# Side-chain replacements in a minibinder for a Bradyrhizobium DUF465 protein

The target was a DUF465 domain-containing protein from Bradyrhizobium. Its binding site was mostly helical, with hydrophobic side chains set among many arginines and glutamates. All structures and binding effects described here were computed, not measured.

Target sequence: MDRTSIYDELSRVEREVVAAERQLAEQERLVLDLKREGQPIASAEKELERLRERQRQRDQDRQRLLSLLQP

Starting binder, 82 residues: MSEDLEELLKEMKKEIRRAFEELIKESKSEEVKEAIFRGRRRVLKELEAAANDPNSREKLQEIYLYALIQLEAWKELLKEEQ

This is the structural model for those sequences.
Amino acid sequence: MDRTSIYDELSRVEREVVAAERQLAEQERLVLDLKREGQPIASAEKELERLRERQRQRDQDRQRLLSLLQP
Amino acid sequence: MSEDLEELLKEMKKEIRRAFEELIKESKSEEVKEAIFRGRRRVLKELEAAANDPNSREKLQEIYLYALIQLEAWKELLKEEQ
């Protein structure tokens, strides 16, 4: 596996990661707003956990790609 | 850690902090600013870990290149929002 291909894949994954970080921040704010308004939060919390799990999966993928750069 | 490696790490972290500060200033929402702050913390931790690797010079160079890729991803996100 050449290094250019590894960095190209890292670039693709990283674009997904930053988009998801924005989405996470927005979902975290939604949960806080619902709590302050006394509204049900179960659905919003479920979505937040789904987003966190997807981000953990991307982090594993990033670590795998980074490990391929080892000499 | 050698003195040359410590200076390299210091300069890399300085450049990374400066670049992320510019992104934070350009962002329009508090949620995006917070996400960028978390991204900066991750990059700085990655650089510190690389400096402590048994192959620290090579690893630091690789992780710094990856840090620039991360910065570019944030720049692209912000441009799409304009």

The site ran from target Arg3 to Arg29 and from Asp59 to the loop residues Gln70 and Pro71. The binder met it with helices 2 and 3. Each candidate was compared with the working design, the best one up to that point.

## V32S and E62I

The predicted verdict on V32S with E62I was neutral, so the starting binder remained the working design. Ser32 barely reached target Arg22, against which the valine had packed. Ile62 gave up a salt bridge to target Arg3 but lay against target Gln70 as well as Leu69. Either both replacements mattered little or their effects cancelled.

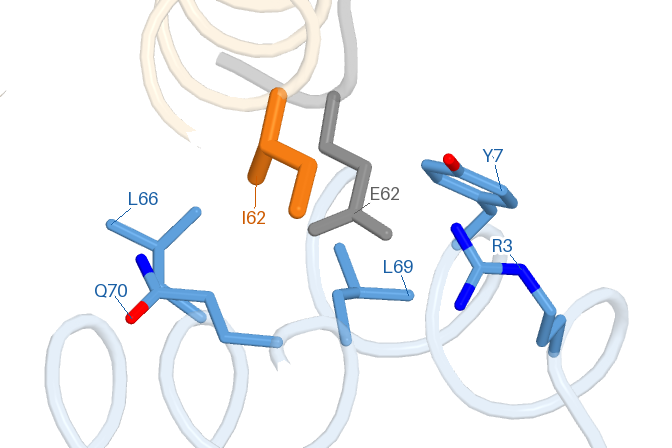
E62I near target Arg3, Tyr7, Leu69 and Gln70, with the old side chain gray, the new one orange and target residues blue. The close-ups each come from a single predicted structure, whose polar contacts are dashed; the description keeps to bonds found in a majority of the models.

## E34V and L65Q

E34V with L65Q was predicted to favor complex formation, and this candidate became the working design. Position 34 made no steady target contact as either residue, and Gln65 packed on target Tyr7 as the leucine had. Binder Tyr66 gained packing against target Glu14, but the contacts did not reveal which replacement helped.

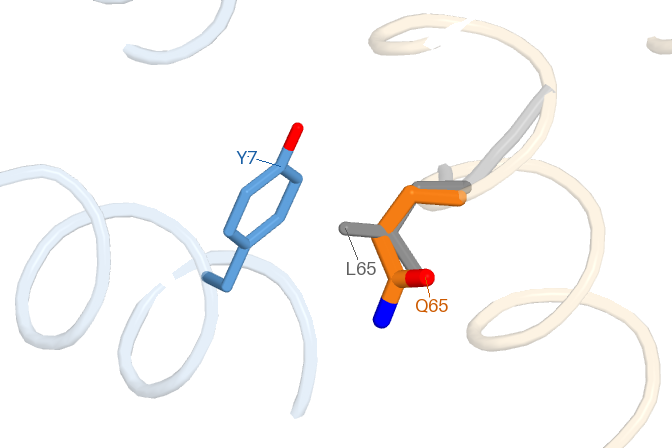
L65Q beside target Tyr7.

## V32K and R38K

The V32K and R38K replacements severely compromised predicted affinity and were dropped. Lys32 still packed on target Arg22, but now put a positive charge beside it. Lys38 formed a salt bridge with target Glu21, whereas the longer arginine had paired with Glu28. Repulsion, the change of partner or both could have been responsible.

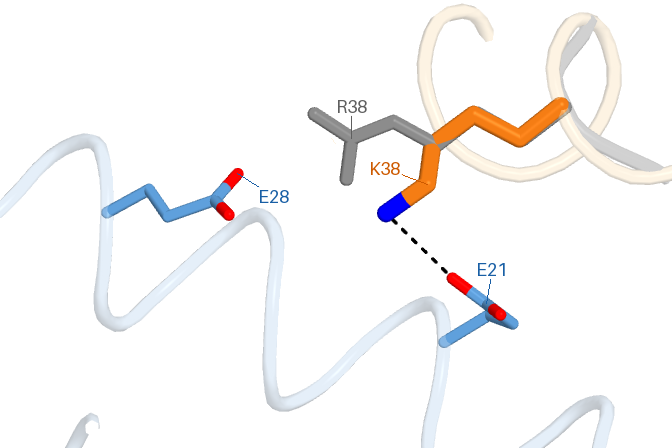
R38K with target Glu21 and Glu28.

## Q70N and A73M

I read Q70N with A73M as a large loss in predicted affinity, and neither was kept. Asn70 stayed against target Glu14 and added a hydrogen bond to it. Met73 touched target Glu14, Arg15 and Val18, just as the alanine had. Since a methyl group already reached those neighbors, I suspect methionine crowded the helices, though the shorter side chain at 70 may also have hurt.

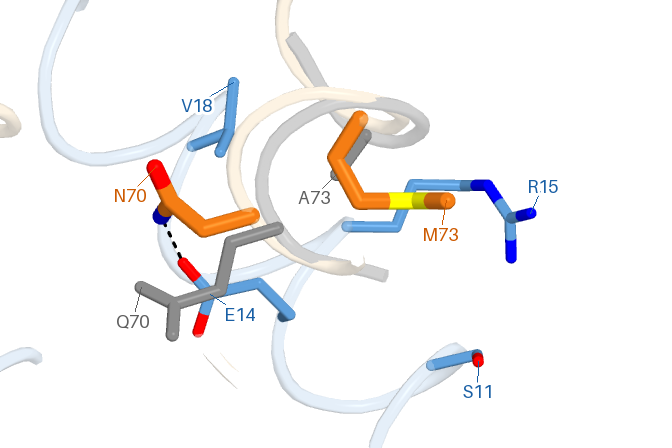
A73M and Q70N against target Ser11, Glu14, Arg15 and Val18.

## R42V and K59L

R42V with K59L probably left the binder holding the target less tightly in the model, so the working design stood. In that design, binder Arg42 formed a salt bridge with target Glu14 and packed on target Arg62 despite their like charges. Val42 lost the bridge and only grazed Arg62. Leu59 preserved the lysine's packing on target Gln70, making position 42 the more visible suspect.

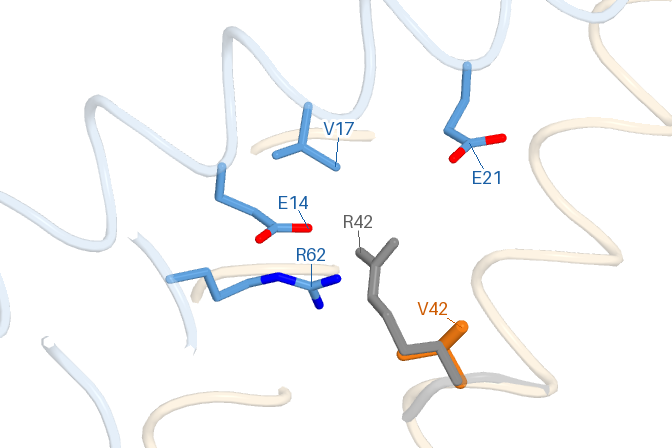
R42V near target Glu14, Glu21 and Arg62.

## R42L and K59N

Predicted binding after R42L and K59N was far worse than that of the working design, and both were discarded. Leu42 packed on target Arg62 but could not replace the salt bridge to Glu14. Asn59 only brushed target Gln70 and Pro71, and binder Glu76 lost its bridge to target Arg15. Removing the like-charge pairing at Arg62 apparently did not make up for these changes.

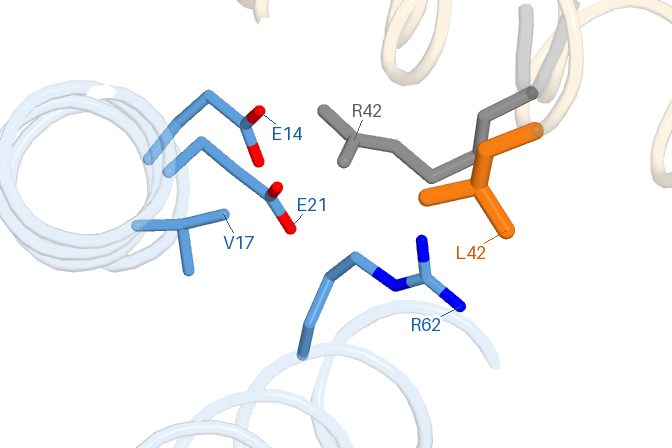
R42L near target Glu14, Glu21 and Arg62.

## E76A and L77N

For E76A with L77N, the computed verdict was no real change, and the working design stayed. Ala76 lost the salt bridge to target Arg15. Asn77 kept the leucine's packing on target Arg22, hydrogen-bonded to it and also touched target Val18. The bridge was either dispensable or offset by these new contacts.

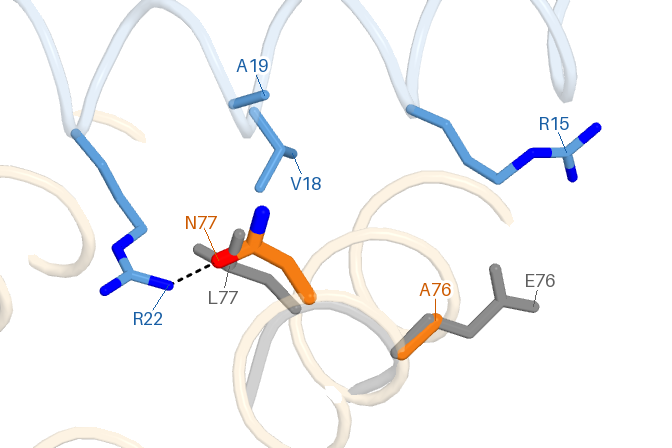
L77N and E76A beside target Arg15, Val18, Ala19 and Arg22.

## R38M and A73Q

R38M with A73Q was predicted to strongly disfavor complex formation and was set aside. The binder could not be placed reliably on the target, so there were no new contacts to interpret. Methionine lacks the charge with which Arg38 had paired with target Glu28, and glutamine put extra bulk where Ala73 had nestled against target Glu14, Arg15 and Val18. Either might have disrupted the fit.

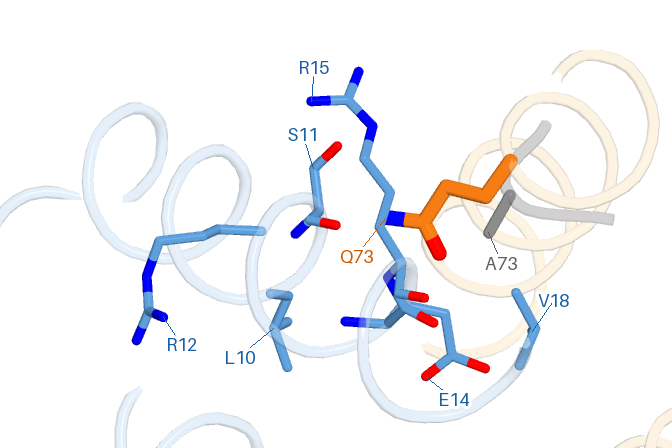
A73Q, overlaid on the working design's pose, near target Ser11, Glu14, Arg15 and Val18.

## R42H and E58D

The R42H and E58D replacements cut predicted affinity sharply and were not retained. His42 packed on and hydrogen-bonded to target Arg62, but lacked the arginine's bridge to Glu14. Asp58, a methylene shorter than glutamate, lost a salt bridge to target Arg3 and scarcely touched Pro71. The new hydrogen bond seemed poor compensation for the lost ion pairs.

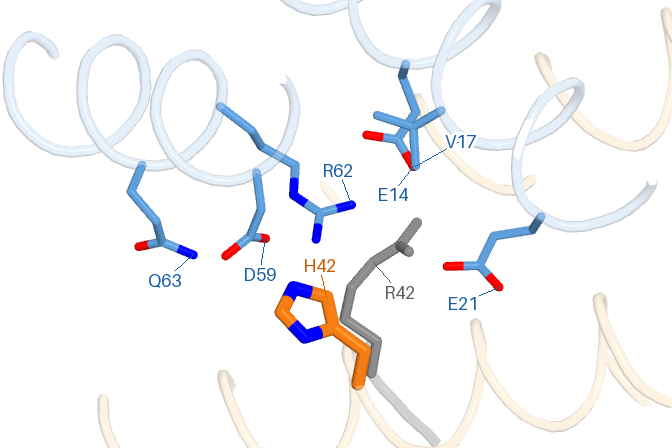
R42H near target Glu14, Glu21 and Arg62.

## E31I and K59D

My reading of E31I with K59D was a probable loss in computed affinity, leaving the working design unchanged. Ile31 kept the packing on target Ala25, Glu26 and Arg29 but forfeited the salt bridge to Arg29. Asp59 still touched target Gln70, with the charge reversed. Packing also slipped between binder Glu62 and target Leu69, and between binder Tyr66 and target Glu14, so no single cause stood out.

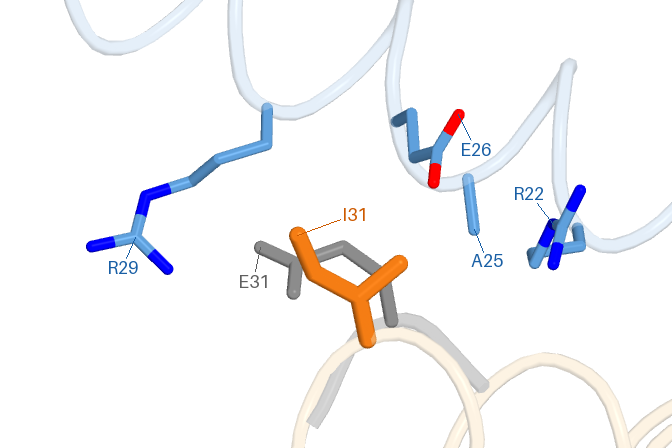
E31I beside target Ala25, Glu26 and Arg29.

## E31W and E46M

With E31W and E46M, the binder was expected to hold the target much less tightly, and both were dropped. Trp31 covered target Ala25, Glu26 and Arg29, without the glutamate's salt bridge. Met46 barely met target Leu66, where Glu46 had made no steady contact. Binder Tyr66 exchanged packing on target Leu10 for Arg62. The bulky indole may have shifted the interface, but the contacts did not explain so large a loss.

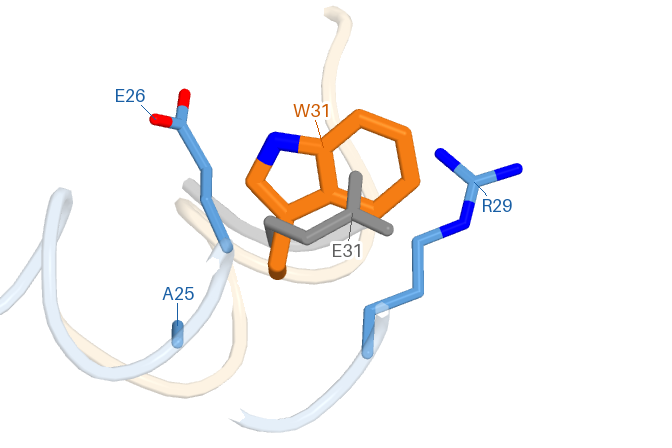
E31W against target Ala25, Glu26 and Arg29.

## R42S and Q70L

Modelled binding after R42S and Q70L fell far below that of the working design, which stood. No dependable arrangement of the complex emerged. Binder Arg42 and Gln70 had both contacted target Glu14. A short serine and a nonpolar leucine may have left that carboxylate short of polar partners.

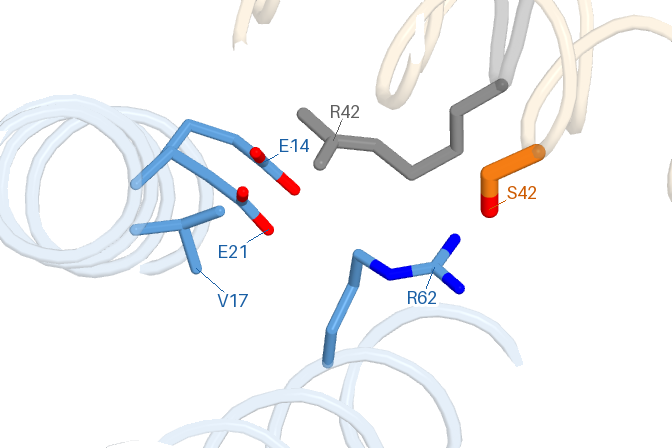
R42S near target Glu14, Glu21 and Arg62.

## E62I and Q65R

The predicted verdict on E62I with Q65R was a gain, and this became the working design. Ile62 traded the salt bridge to target Arg3 and a backbone hydrogen bond to Tyr7 for packing on Gln70, while staying on Leu69, a natural partner for an aliphatic side chain. Arg65 packed on target Tyr7 as the glutamine had, and arginine generally lies well against aromatic rings.

Binder Glu46 also gained a salt bridge to target Arg62 and a hydrogen bond to Gln63, while binder Arg42 now paired with target Glu21. E62I had been neutral alongside V32S, so I could not credit either replacement alone.

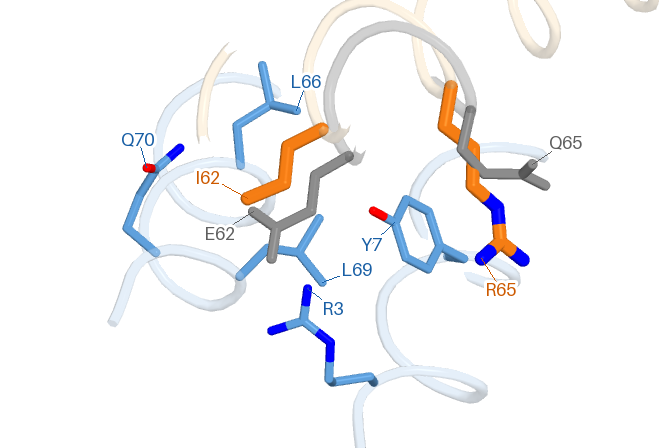
E62I and Q65R among target Arg3, Tyr7, Leu69 and Gln70.

## R42F and K59Y

R42F with K59Y likely left complex formation unaffected in the model, and was not adopted. Phe42 lost the bridge to target Glu21, but shed the like charge beside Arg62 and packed on target Arg62, Gln63 and Leu66. Tyr59 extended the lysine's contact with target Gln70 to Pro71. Broader aromatic packing may have offset the lost bridges, which included that of binder Glu46 to target Arg62.

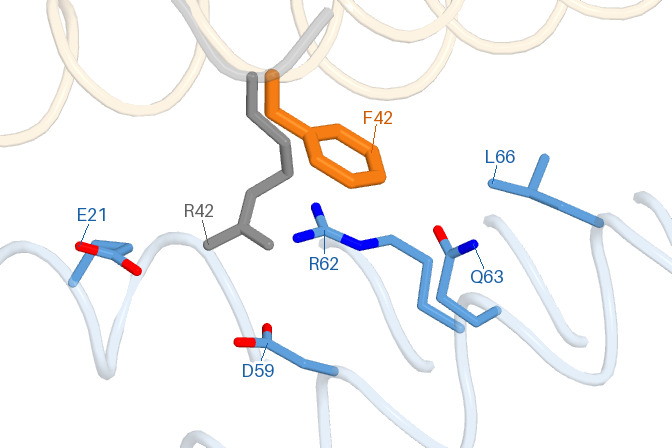
R42F near target Glu21, Arg62, Gln63 and Leu66.

## E31A and E76M

The E31A and E76M replacements spared predicted affinity without improving it, so the working design stayed. Ala31 kept contact with target Ala25 and Glu26 but lost Arg29 entirely. Met76 packed on target Arg15, which Glu76 barely touched in this working design. Unless the methionine compensated, the Arg29 salt bridge was worth little, suggesting that the losses with isoleucine and tryptophan came from their bulk or their accompanying replacements.

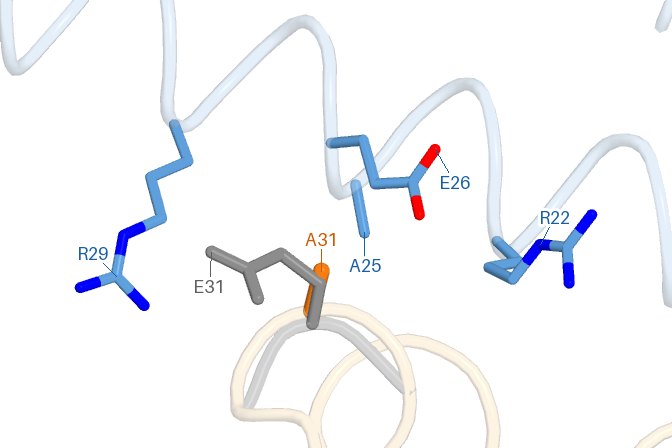
E31A beside target Ala25, Glu26 and Arg29.

## R42E and A73Q

I took R42E with A73Q as a loss in predicted affinity, and neither went forward. Glu42 lost the bridge to target Glu21 and found no steady partner, even with target Arg62 nearby. Gln73 kept the alanine's neighbors and added a hydrogen bond to target Ser11, while binder Leu77 came off target Ala19. This fitted the idea of limited room at 73, although the charge reversal could also explain the result.

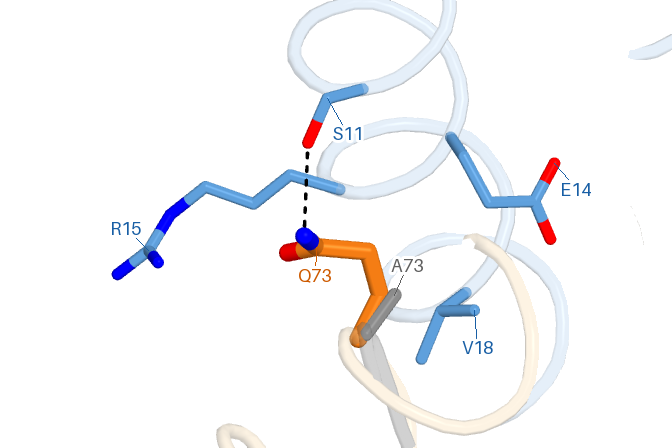
A73Q against target Ser11, Glu14, Arg15 and Val18.

## R65Y and I69L

R65Y with I69L left the modelled binder gripping the target much less tightly, and the pair was discarded. Tyr65 still packed on target Tyr7. Leu69 kept target Leu10 and Ser11 but lost the isoleucine's contact with Glu14. These modest changes did not account for the size of the drop, though isoleucine's branching may have fitted the surface better.

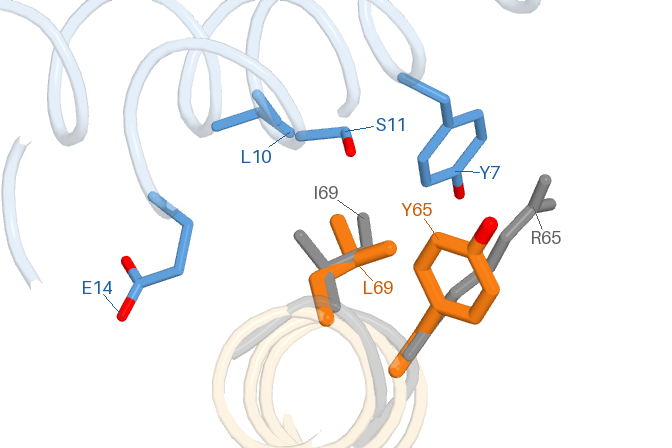
I69L and R65Y beside target Tyr7, Leu10, Ser11 and Glu14.

## R41E and L77F

Predicted binding after R41E and L77F was far poorer than that of the working design, so neither was kept. Position 41 made no steady target contact before or after. Phe77 retained the leucine's packing on target Val18 and Ala19 and added Arg22. The contacts offered no explanation, but the ring may have been too large, or the charge reversal may have disturbed the binder's helix 2.

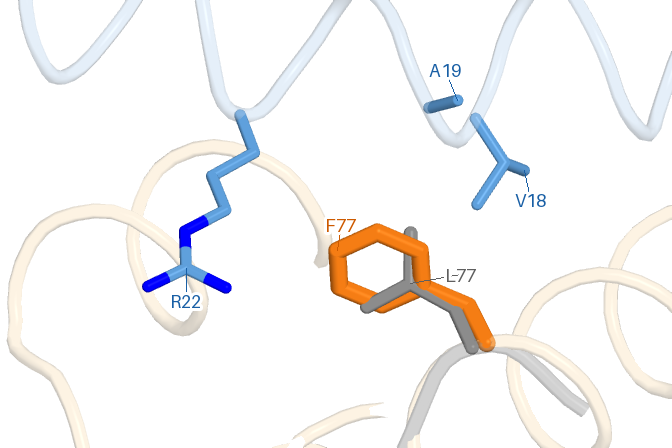
L77F against target Val18, Ala19 and Arg22.

## The resulting design

The best design overall came from the E62I and Q65R candidate and differed from the start by E34V, E62I and L65R. Its predicted binding was far better than the starting binder's, and its interface was modelled with confidence.

Final sequence: MSEDLEELLKEMKKEIRRAFEELIKESKSEEVKVAIFRGRRRVLKELEAAANDPNSREKLQIIYRYALIQLEAWKELLKEEQ

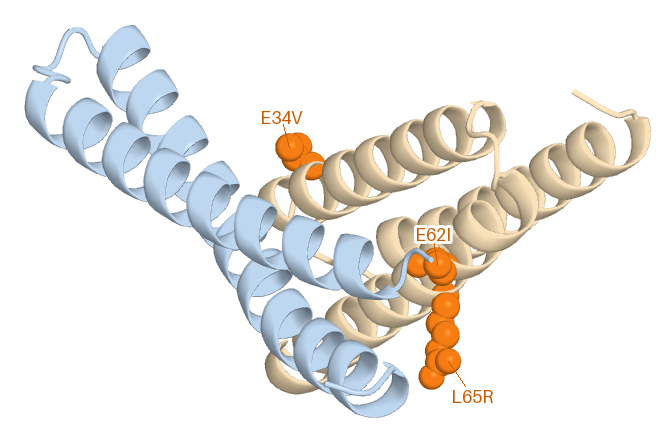
The whole final complex, with the target pale blue, the binder pale orange and side chains that differ from the start as orange spheres.

## What this target wants from a binder

The predictions favored a closely fitted helix 3. Binder Tyr66 packed on target Leu10, Glu14, Arg62 and Leu66 and hydrogen-bonded to Glu14, while Trp74 covered target Val18 and Glu21; neither was varied. Around them, the preferred residues were a branched Ile69 on target Leu10 and Ser11, a polar Gln70 on Glu14, and a small Ala73 and aliphatic Leu77 on Val18. Further along, the favored combination put Ile62 on target Leu69 and Gln70, and Arg65 on target Tyr7.

On helix 2, the best model used complementary charges: binder Arg38 with target Glu28, Arg42 with Glu21, Glu46 with Arg62, and Glu31 with Arg29. Position 42 appeared to need a long cationic side chain or a broad hydrophobic ring, since phenylalanine was tolerated alongside Tyr59. Position 76 seemed permissive, and 31 accepted alanine.

The predictions argued against enlarging Ala73, putting large aromatics at 31 or 77, replacing Arg38, placing a positive charge at 32 beside target Arg22, and using small, aliphatic or acidic residues at 42. Because replacements always came in pairs, each of these preferences remains an inference.